# Redesigning a helical minibinder against an anti-sigma factor antagonist

The target was an anti-sigma factor antagonist from Chloroflexota, possibly a single domain of a longer protein. The binder was a 66-residue minibinder.

Target sequence: MEIKTKQLKRVDIIELYGRVDSNSAAQLEEAFKAITSEKRFRIVVDMEHLEYISSRGLRALITALKETRRWNRGDVRLCCIPQRIKLDVFDLTGLTPLFKIYSSSVEAVGSF

Starting design: NEIKKLKKRVILQLAILLADDDDDESDKTIKKLKYKLDKIDGSSGSSSKFKELKNINKQLMKIMEN

A model of the two together, with the target as the first chain:
Amino acid sequence: MEIKTKQLKRVDIIELYGRVDSNSAAQLEEAFKAITSEKRFRIVVDMEHLEYISSRGLRALITALKETRRWNRGDVRLCCIPQRIKLDVFDLTGLTPLFKIYSSSVEAVGSF
Amino acid sequence: NEIKKLKKRVILQLAILLADDDDDESDKTIKKLKYKLDKIDGSSGSSSKFKELKNINKQLMKIMEN
């Protein structure tokens, strides 16, 4: 599993590669904390290369969603979700309506 | 069917929210909702079960959003 971060002027992008299991979910949590600790709250999570995400990985997304939305400071928005992950994870768990989801990173960044 | 699908969704949501051992106000409420879920199979009527599952799901979604 690999996490790449890109800092743009107003938005930060987290790119997920491979499997976010229970061990690697901590790395995702740390990536979110690094961004919010710098008072940046506009985050795009690019899931194009995501193969699997655990319950702890999903909790990391939910925790970041709540943190970025506090005091209307921002949001966590998702893009490029593989159809299998969308159906088998987000739709199945009912998490889909919590997030704004885009088909490309350009659209997700531009939504801010 | 719809009841089984909704129950599975609630079970998965609880697994996500209880993945870490945080002892805060949200965890206490989440554990209470888990207890309510565990008791549903003993309740009467499919309509009563579906209504209770929908209420649990609504509360869990509110917790995840806030």

Structures and binding verdicts alike were computed from modelled interfaces; nothing was measured, and whether any of these designs really binds is unknown.

In the starting model, two binder helices lay against the target. On helix 1, K8 and L12 covered the target's L92, L12 also reached T93, and I16 sat among S55, L58, R59 and T93. R9 and Q13 hydrogen-bonded to the target's backbone around D91 to T93. On helix 3, M61, M64 and E65 rested on a nonpolar patch including the target's L95 and L98. The acidic loop after helix 1 faced the target's R56 and R59, with D20 and D22 forming salt bridges.

Each variant below was made from the reference, the best design so far, and took its place only if predicted to bind better.

## 1. K8->M, I16->K and L17->Y

All three replacements fell on helix 1. K8 lay against the target's L92, I16 packed among S55, L58, R59 and T93, and the backbone of L17 hydrogen-bonded to R59.

The variant was predicted to bind much worse, and the reference stood. Its modelled pose was too uncertain for new contacts to be read. A likely contributor is I16->K, which put a positive charge in a largely nonpolar contact that also includes the target's positively charged R59.

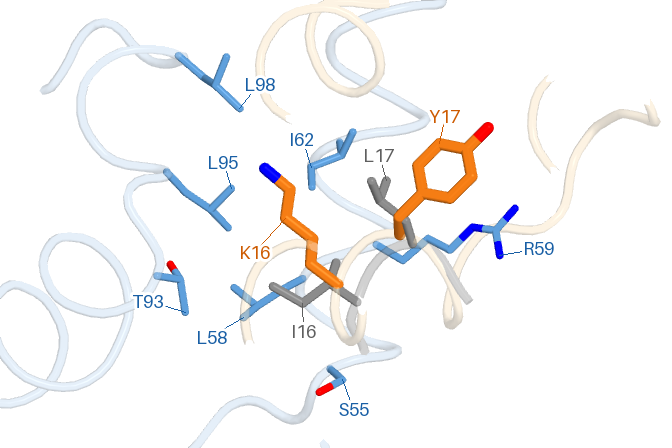
Close-up of I16->K and L17->Y, laid onto the earlier design's pose, near target residues S55, L58, R59 and T93; the old side chains are gray, the new ones orange and the target's residues blue. In every panel, a dashed line is a polar contact in that particular model; the description keeps to bonds found in a majority of the models.

## 2. A19->L and D27->L

A19, in the loop after helix 1, lightly touched the target's S55, R56 and R59. D27, at helix 2, made slight contact with R59.

Predicted affinity decreased greatly, so the reference was kept. L19 did pack against S55 and R56, but L27 had no steady contact. Elsewhere, D22 lost its salt bridge with R59, R9 lost its hydrogen bond to the backbone of D91, and D20 was no longer close to the target's E29. The weakened pairing of acidic binder residues with R59 probably outweighed the extra nonpolar contact.

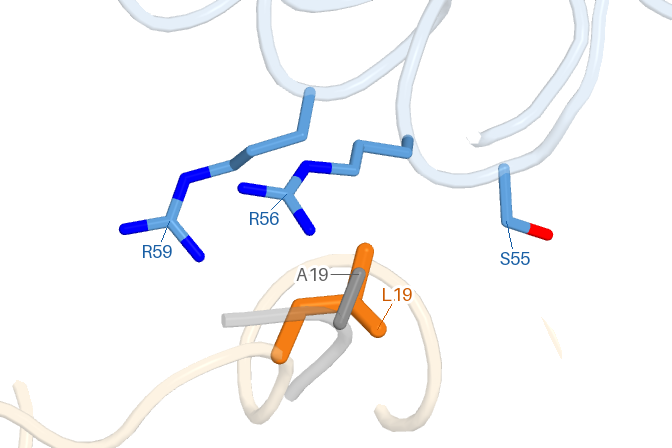
Close-up of A19->L near target residues S55, R56 and R59.

## 3. R9->T, L12->W and L17->I

R9 hydrogen-bonded to the backbone of the target's D91 and L92 and packed on T93 and G94. L12 covered L92 and T93, while L17 offered its backbone bond to R59.

This variant, too, was predicted to bind much worse than the reference, which remained in place. No dependable pose emerged, so the fate of these contacts is unknown. Threonine is shorter than arginine and uncharged, so R9->T may have given up reach as well as charge, though the other two replacements could share the blame.

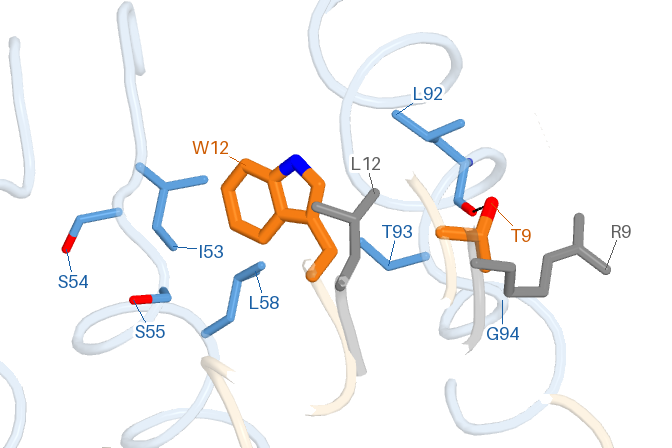
Close-up of L12->W and R9->T near target residues S55, L58, L92, T93 and G94.

## 4. R9->Y, A15->H and M64->Y

Here R9, with its backbone bonds to D91 and L92, was replaced along with A15, which only grazed the target's S55, and M64, which sat on I62, L95 and L98 from helix 3.

A large drop in predicted affinity followed, and the reference did not change. The model gave no reliable placement for the three new side chains. One plausible cause is M64->Y, which brought a polar hydroxyl to a nonpolar patch; the test cannot separate it from the others.

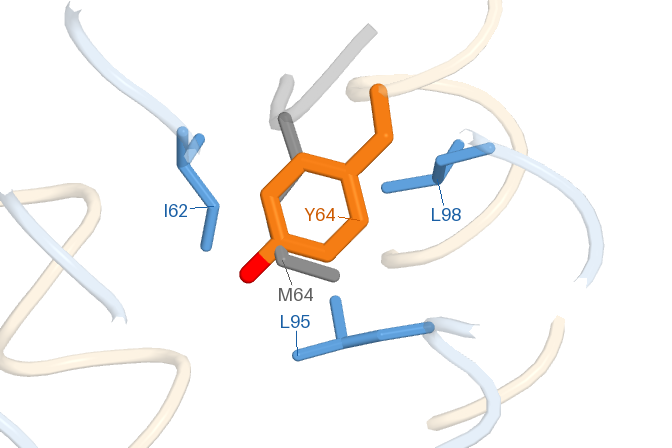
Close-up of M64->Y near target residues I62, L95 and L98.

## 5. R9->Y, I16->S and E65->F

R9->Y appeared again, now with I16->S in the middle of helix 1 and E65->F near the end of helix 3. I16 packed on the target's S55, L58, R59 and T93; E65 lay against L98.

Much weaker binding was predicted, leaving the reference as it was. The pose was again too doubtful to show what replaced the old contacts. Serine is small and polar, so I16->S probably sacrificed much of the nonpolar surface that isoleucine had offered.

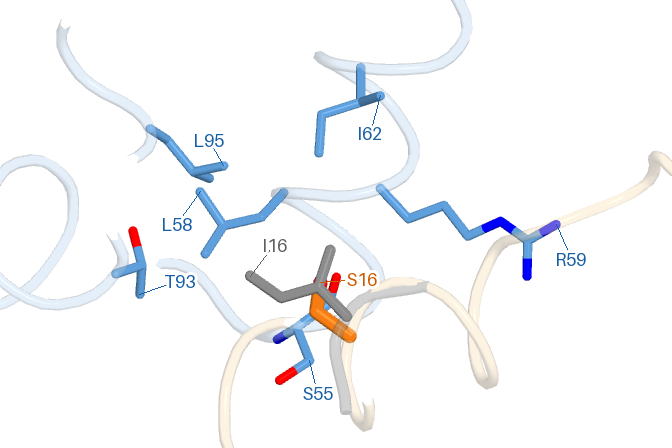
Close-up of I16->S, laid onto the earlier design's pose, near target residues S55, L58, R59 and T93.

## 6. A15->L, M64->F and E65->G

A15 brushed the target's S55, M64 covered I62, L95 and L98, and E65 packed on L98.

The variant was predicted to bind worse, though not drastically so, and was set aside. This time the contacts could be read. F64 kept all three of methionine's partners and L15 still only grazed S55, but G65 scarcely met L98, and the salt bridge between D22 and the target's R59 disappeared. Glycine has no side chain with which to cover L98, which may explain part of the loss.

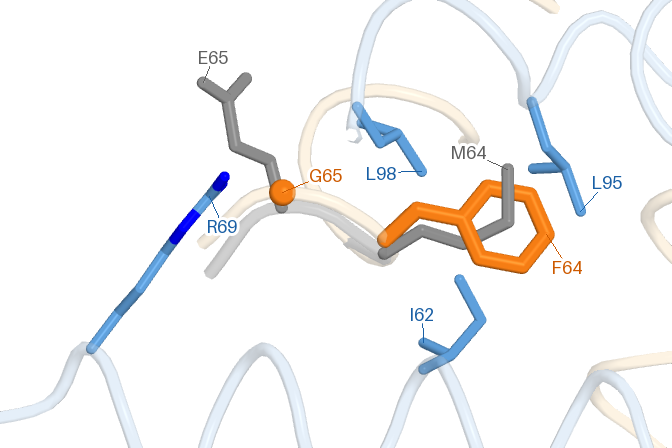
Close-up of M64->F and E65->G near target residues I62, R69, L95 and L98.

## 7. R9->F, L17->M and D27->E

R9 was replaced by a nonpolar aromatic residue. L17, whose backbone bonded to the target's R59, became methionine, and D27, slightly in contact with R59, became the longer acid glutamate.

Predicted affinity again decreased greatly, and the reference held. The new contacts could not be established with confidence. Phenylalanine cannot hydrogen-bond through its side chain as arginine had to the backbone of D91 and L92, a likely but unisolated cause.

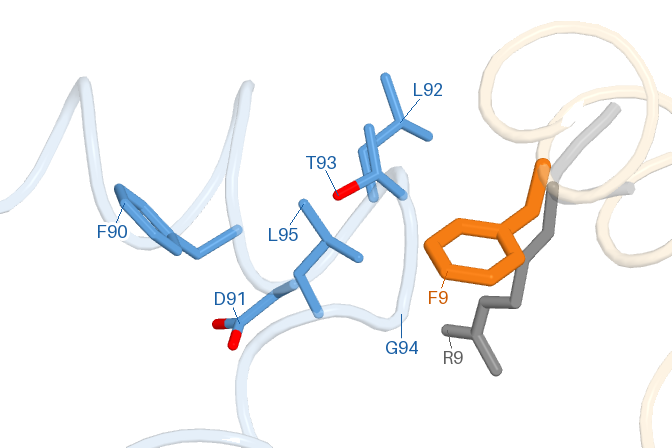
Close-up of R9->F, laid onto the earlier design's pose, near target residues D91, L92, T93 and G94.

## 8. I11->A, A19->S and D20->T

I11 had no steady contact with the target. A19 lightly touched S55, R56 and R59. D20 had a mixed role: it formed a salt bridge with R56 and packed on R59, yet lay close to the target's E29, which carries the same negative charge.

The variant was predicted to bind better and became the new reference, carrying A11, S19 and T20 forward. T20 touched R56 only slightly and S19 grazed R56 and R59. M61 gained contact with P97, while R9 lost its hydrogen bond to the backbone of D91. Relief of the repulsion between D20 and E29 may have outweighed the lost salt bridge, but the three replacements were not tested apart.

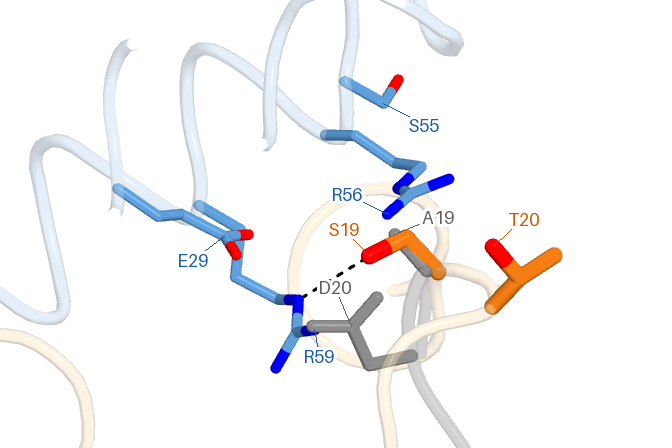
Close-up of D20->T and A19->S near target residues E29, S55, R56 and R59.

## 9. M64->G, E65->D and N66->E

The end of helix 3 and the residue after it were altered together. M64 packed on the target's I62, L95 and L98, E65 on L98, and the binder's N66 just met the target's K66.

Against the updated reference, this variant was predicted to bind much worse, and it was dropped. Its pose was not trustworthy enough to describe. M64->G removed a large nonpolar side chain from a nonpolar patch, probably a serious loss.

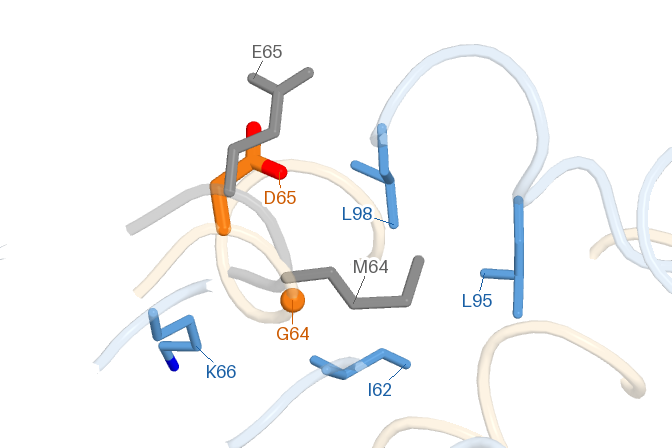
Close-up of M64->G and E65->D, laid onto the earlier design's pose, near target residues I62, K66, L95 and L98.

## 10. I16->M, T20->V and E65->R

I16 held its place among S55, L58, R59 and T93, T20 slightly touched R56, and E65 packed on L98.

The prediction was for much poorer binding, so the reference was retained. With no reliable pose, the contacts offer no explanation. Methionine is nonpolar like isoleucine, so polarity does not account for a failure at position 16, and the result cannot be assigned to any one replacement.

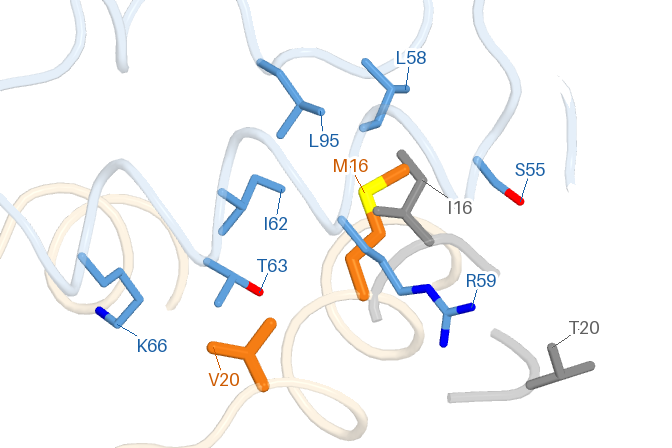
Close-up of I16->M and T20->V near target residues S55, L58, R59 and T93.

## 11. S19->R, D21->Q and I63->V

S19 grazed the target's R56 and R59, D21 had no steady contact, and the backbone of I63 hydrogen-bonded to the target's K66.

Predicted affinity fell sharply, and the reference stayed. V63 preserved the backbone bond to K66, as a backbone contact can survive a change of side chain. R19, however, had no steady contact, and neither did Q21. The added positive charge at position 19, near two target arginines, is a reasonable suspect.

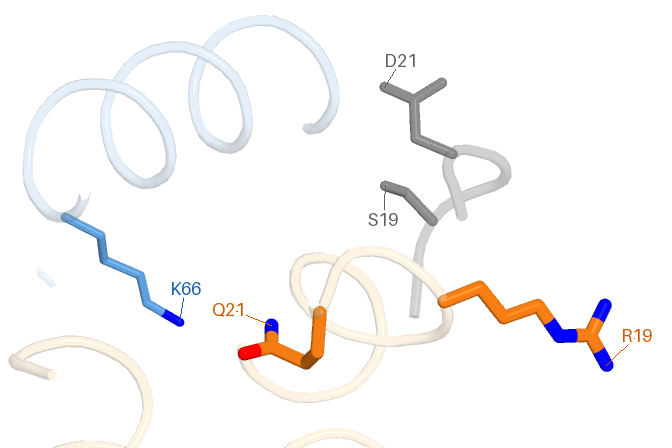
Close-up of S19->R and D21->Q, with the old binder laid onto the new pose, near target residue K66.

## 12. Q13->N and E25->D

The side chain of Q13 hydrogen-bonded to the backbone of the target's T93. E25, in the loop, had no steady contact.

Both replacements kept the chemical group and shortened the side chain, yet the variant was predicted to bind much worse and was not adopted. Its contacts could not be resolved. Asparagine carries the same amide as glutamine on a shorter chain, so it may not have reached the backbone of T93.

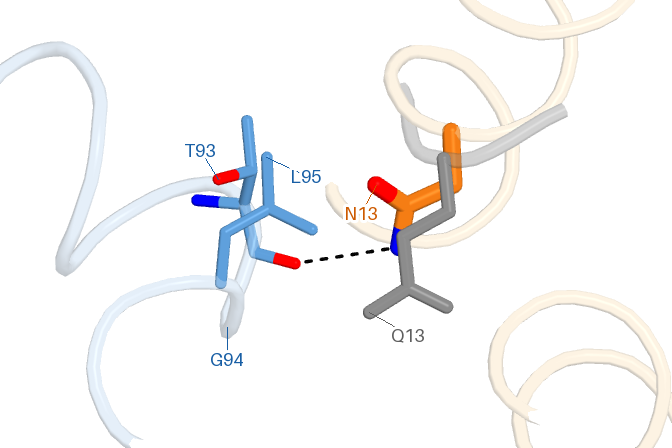
Close-up of Q13->N near target residues T93, G94 and L95.

## 13. L12->Y, D21->F and E65->Q

L12 packed on the target's L92 and T93, D21 lacked a steady partner, and E65 lay on L98.

Once more, far weaker binding was predicted, and the reference was unchanged. The modelled pose was too unsure to reveal new contacts. Tyrosine is bulkier than leucine and has a polar hydroxyl, either of which may have suited the contact with L92 poorly.

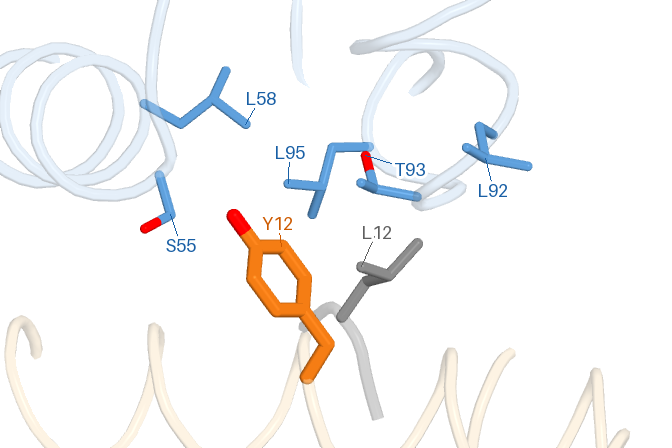
Close-up of L12->Y near target residues S55, L58, L92, T93 and L95.

## 14. M61->L and E65->D

M61 now packed on both P97 and L98 of the target, beside E65 on L98. Each replacement was conservative: one nonpolar residue for another, and one acid for another.

Even so, the variant was predicted to bind much worse, and the reference survived. No firm pose was available. Aspartate is shorter than glutamate and may have covered less of L98, but M61->L could equally have been responsible.

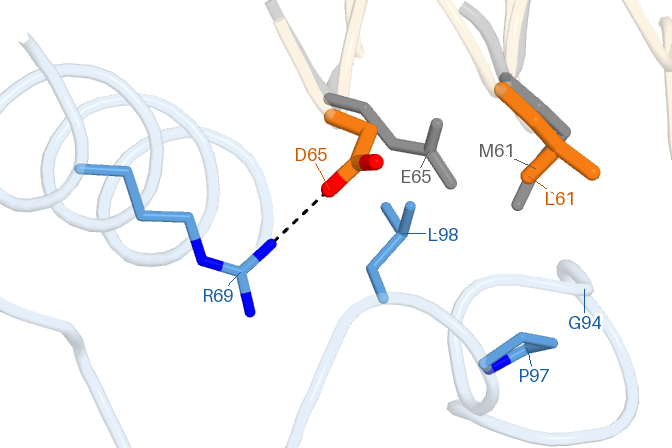
Close-up of M61->L and E65->D near target residues R69, G94, P97 and L98.

## 15. R9->H and I63->V

In the current reference, R9 packed on the target's T93 and G94 without its earlier bond to D91. I63 kept its backbone bond to K66.

Predicted affinity decreased by a large margin, so neither replacement was carried forward. The contacts of H9 and V63 could not be judged. Histidine is shorter than arginine and usually uncharged near neutral pH, which may have made it a poor substitute.

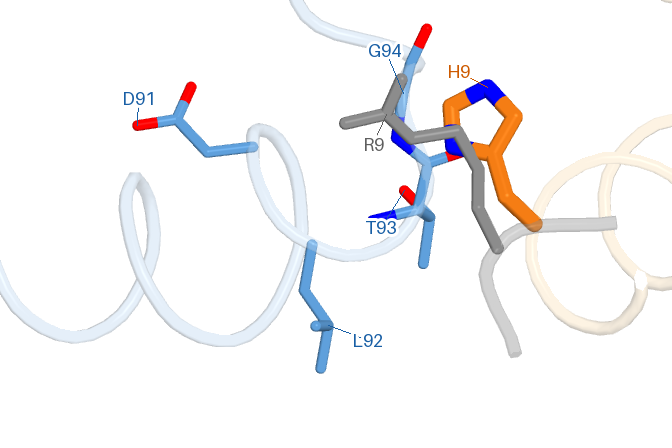
Close-up of R9->H near target residues D91, L92, T93 and G94.

## 16. D23->Q and E65->R

D23, in the acidic loop, had no steady contact with the target. E65 packed on L98 at the edge of the helix 3 contact.

This variant was predicted to bind better and became the reference, now with Q23 and R65. R65 still packed on L98, and Q23 still had no steady partner. Arginine's long chain can evidently cover L98 in the model, but the listed contacts were the same as before and do not explain the gain or show which replacement produced it.

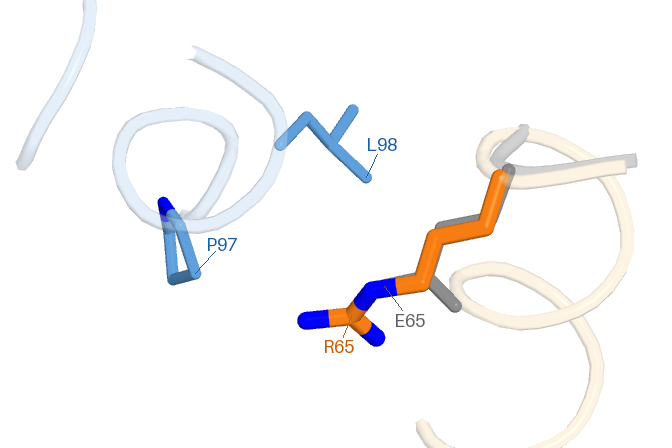
Close-up of E65->R near target residues P97 and L98.

## 17. K7->A and M64->F

K7 had no steady contact with the target. M64 packed on I62, L95 and L98.

The variant was predicted to bind worse, and the reference was kept. F64 met the same three target residues, and there were apparent gains: R9 hydrogen-bonded to the backbone of D91 and L92, and T20 packed on R59. The contacts therefore do not explain the decline.

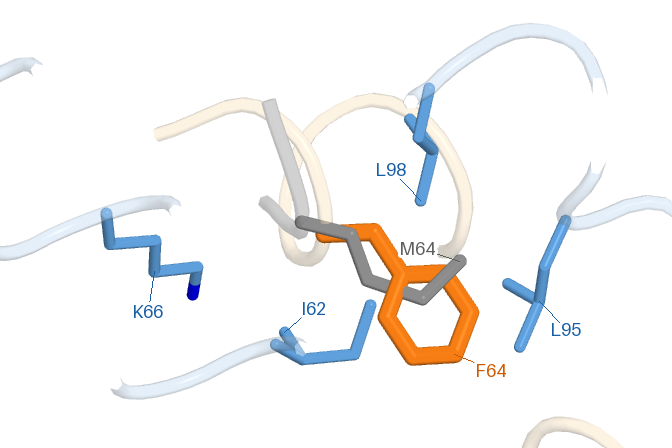
Close-up of M64->F near target residues I62, K66, L95 and L98.

## 18. L14->F, D22->E and K36->R

None of the three original residues had a steady contact with the target in the current reference.

Predicted affinity decreased, and the variant was passed over. E22 slightly touched R59, and R9 regained its bond to the backbone of D91; F14 and R36 remained without steady contacts. Nothing in this picture accounts for the weaker prediction.

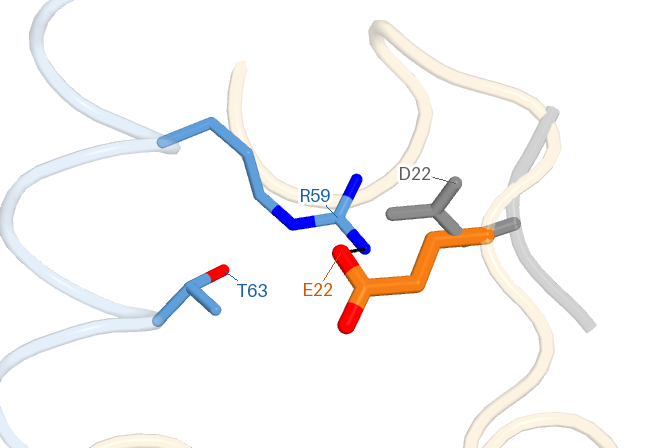
Close-up of D22->E near target residues R59 and T63.

## 19. Q13->Y and L18->I

Q13 hydrogen-bonded to the backbone of the target's T93, while L18 made only slight contact with R59.

The variant was predicted to bind much worse, and the reference remained. Its pose was too uncertain to interpret. Tyrosine lacks glutamine's amide and is much bulkier, so it may not have replaced the bond to T93.

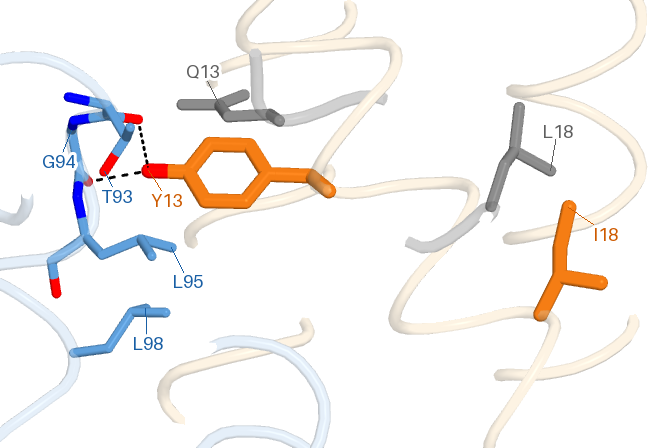
Close-up of Q13->Y and L18->I near target residues T93, G94, L95 and L98.

## The final design

The reference after the last variant was the best design overall, predicted to bind much better than the start. It differed by I11->A, A19->S, D20->T, D23->Q and E65->R.

Final design: NEIKKLKKRVALQLAILLSTDDQDESDKTIKKLKYKLDKIDGSSGSSSKFKELKNINKQLMKIMRN

Its modelled interface was confident. The main helix 1 and helix 3 contacts remained, while the loop met the target differently: S19 packed on S55, T20 hydrogen-bonded to R59, and D24 formed a salt bridge with R59.

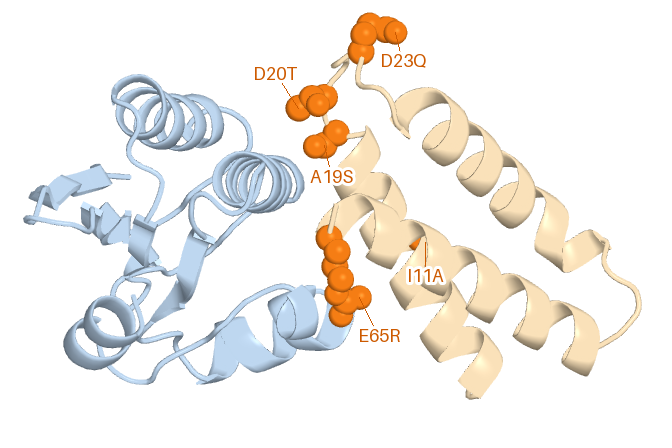
The whole final complex, with the target in pale blue, the binder in pale orange and the side chains that differ from the start as orange spheres.

## What this target wants from a binder

The predictions favor a nonpolar face on helix 1, with L12 against the target's L92 and T93, and I16 among S55, L58, R59 and T93. Every variant that altered either position was predicted to bind much worse, including one with the nonpolar I16->M, but always alongside other replacements. Keeping both residues is the cautious choice.

Beside them, the predictions favor arginine at position 9 and glutamine at 13. Threonine, tyrosine, phenylalanine and histidine all accompanied large losses at position 9, as did asparagine and tyrosine at 13. A long side chain able to hydrogen-bond seems to suit both places, although R9 did not need its backbone bonds in every good model.

On helix 3, M61 and M64 supply flexible nonpolar cover for the target's I62, L95, P97 and L98. Phenylalanine at 64 kept the contacts but came with poorer predictions twice; tyrosine and glycine came with larger losses. Position 65 needs enough chain to cover L98. Arginine was part of one improved variant and one much worse one, so its value may depend on its companions.

In the loop, an acid facing the target's R59 is sensible, but one close to E29 is best avoided, as is added positive charge near R56 and R59. Small polar residues at 19 and 20 belonged to an improved combination, without proof that either was decisive. Finally, contacts alone are an incomplete guide: some variants kept or gained them and were still predicted to bind worse.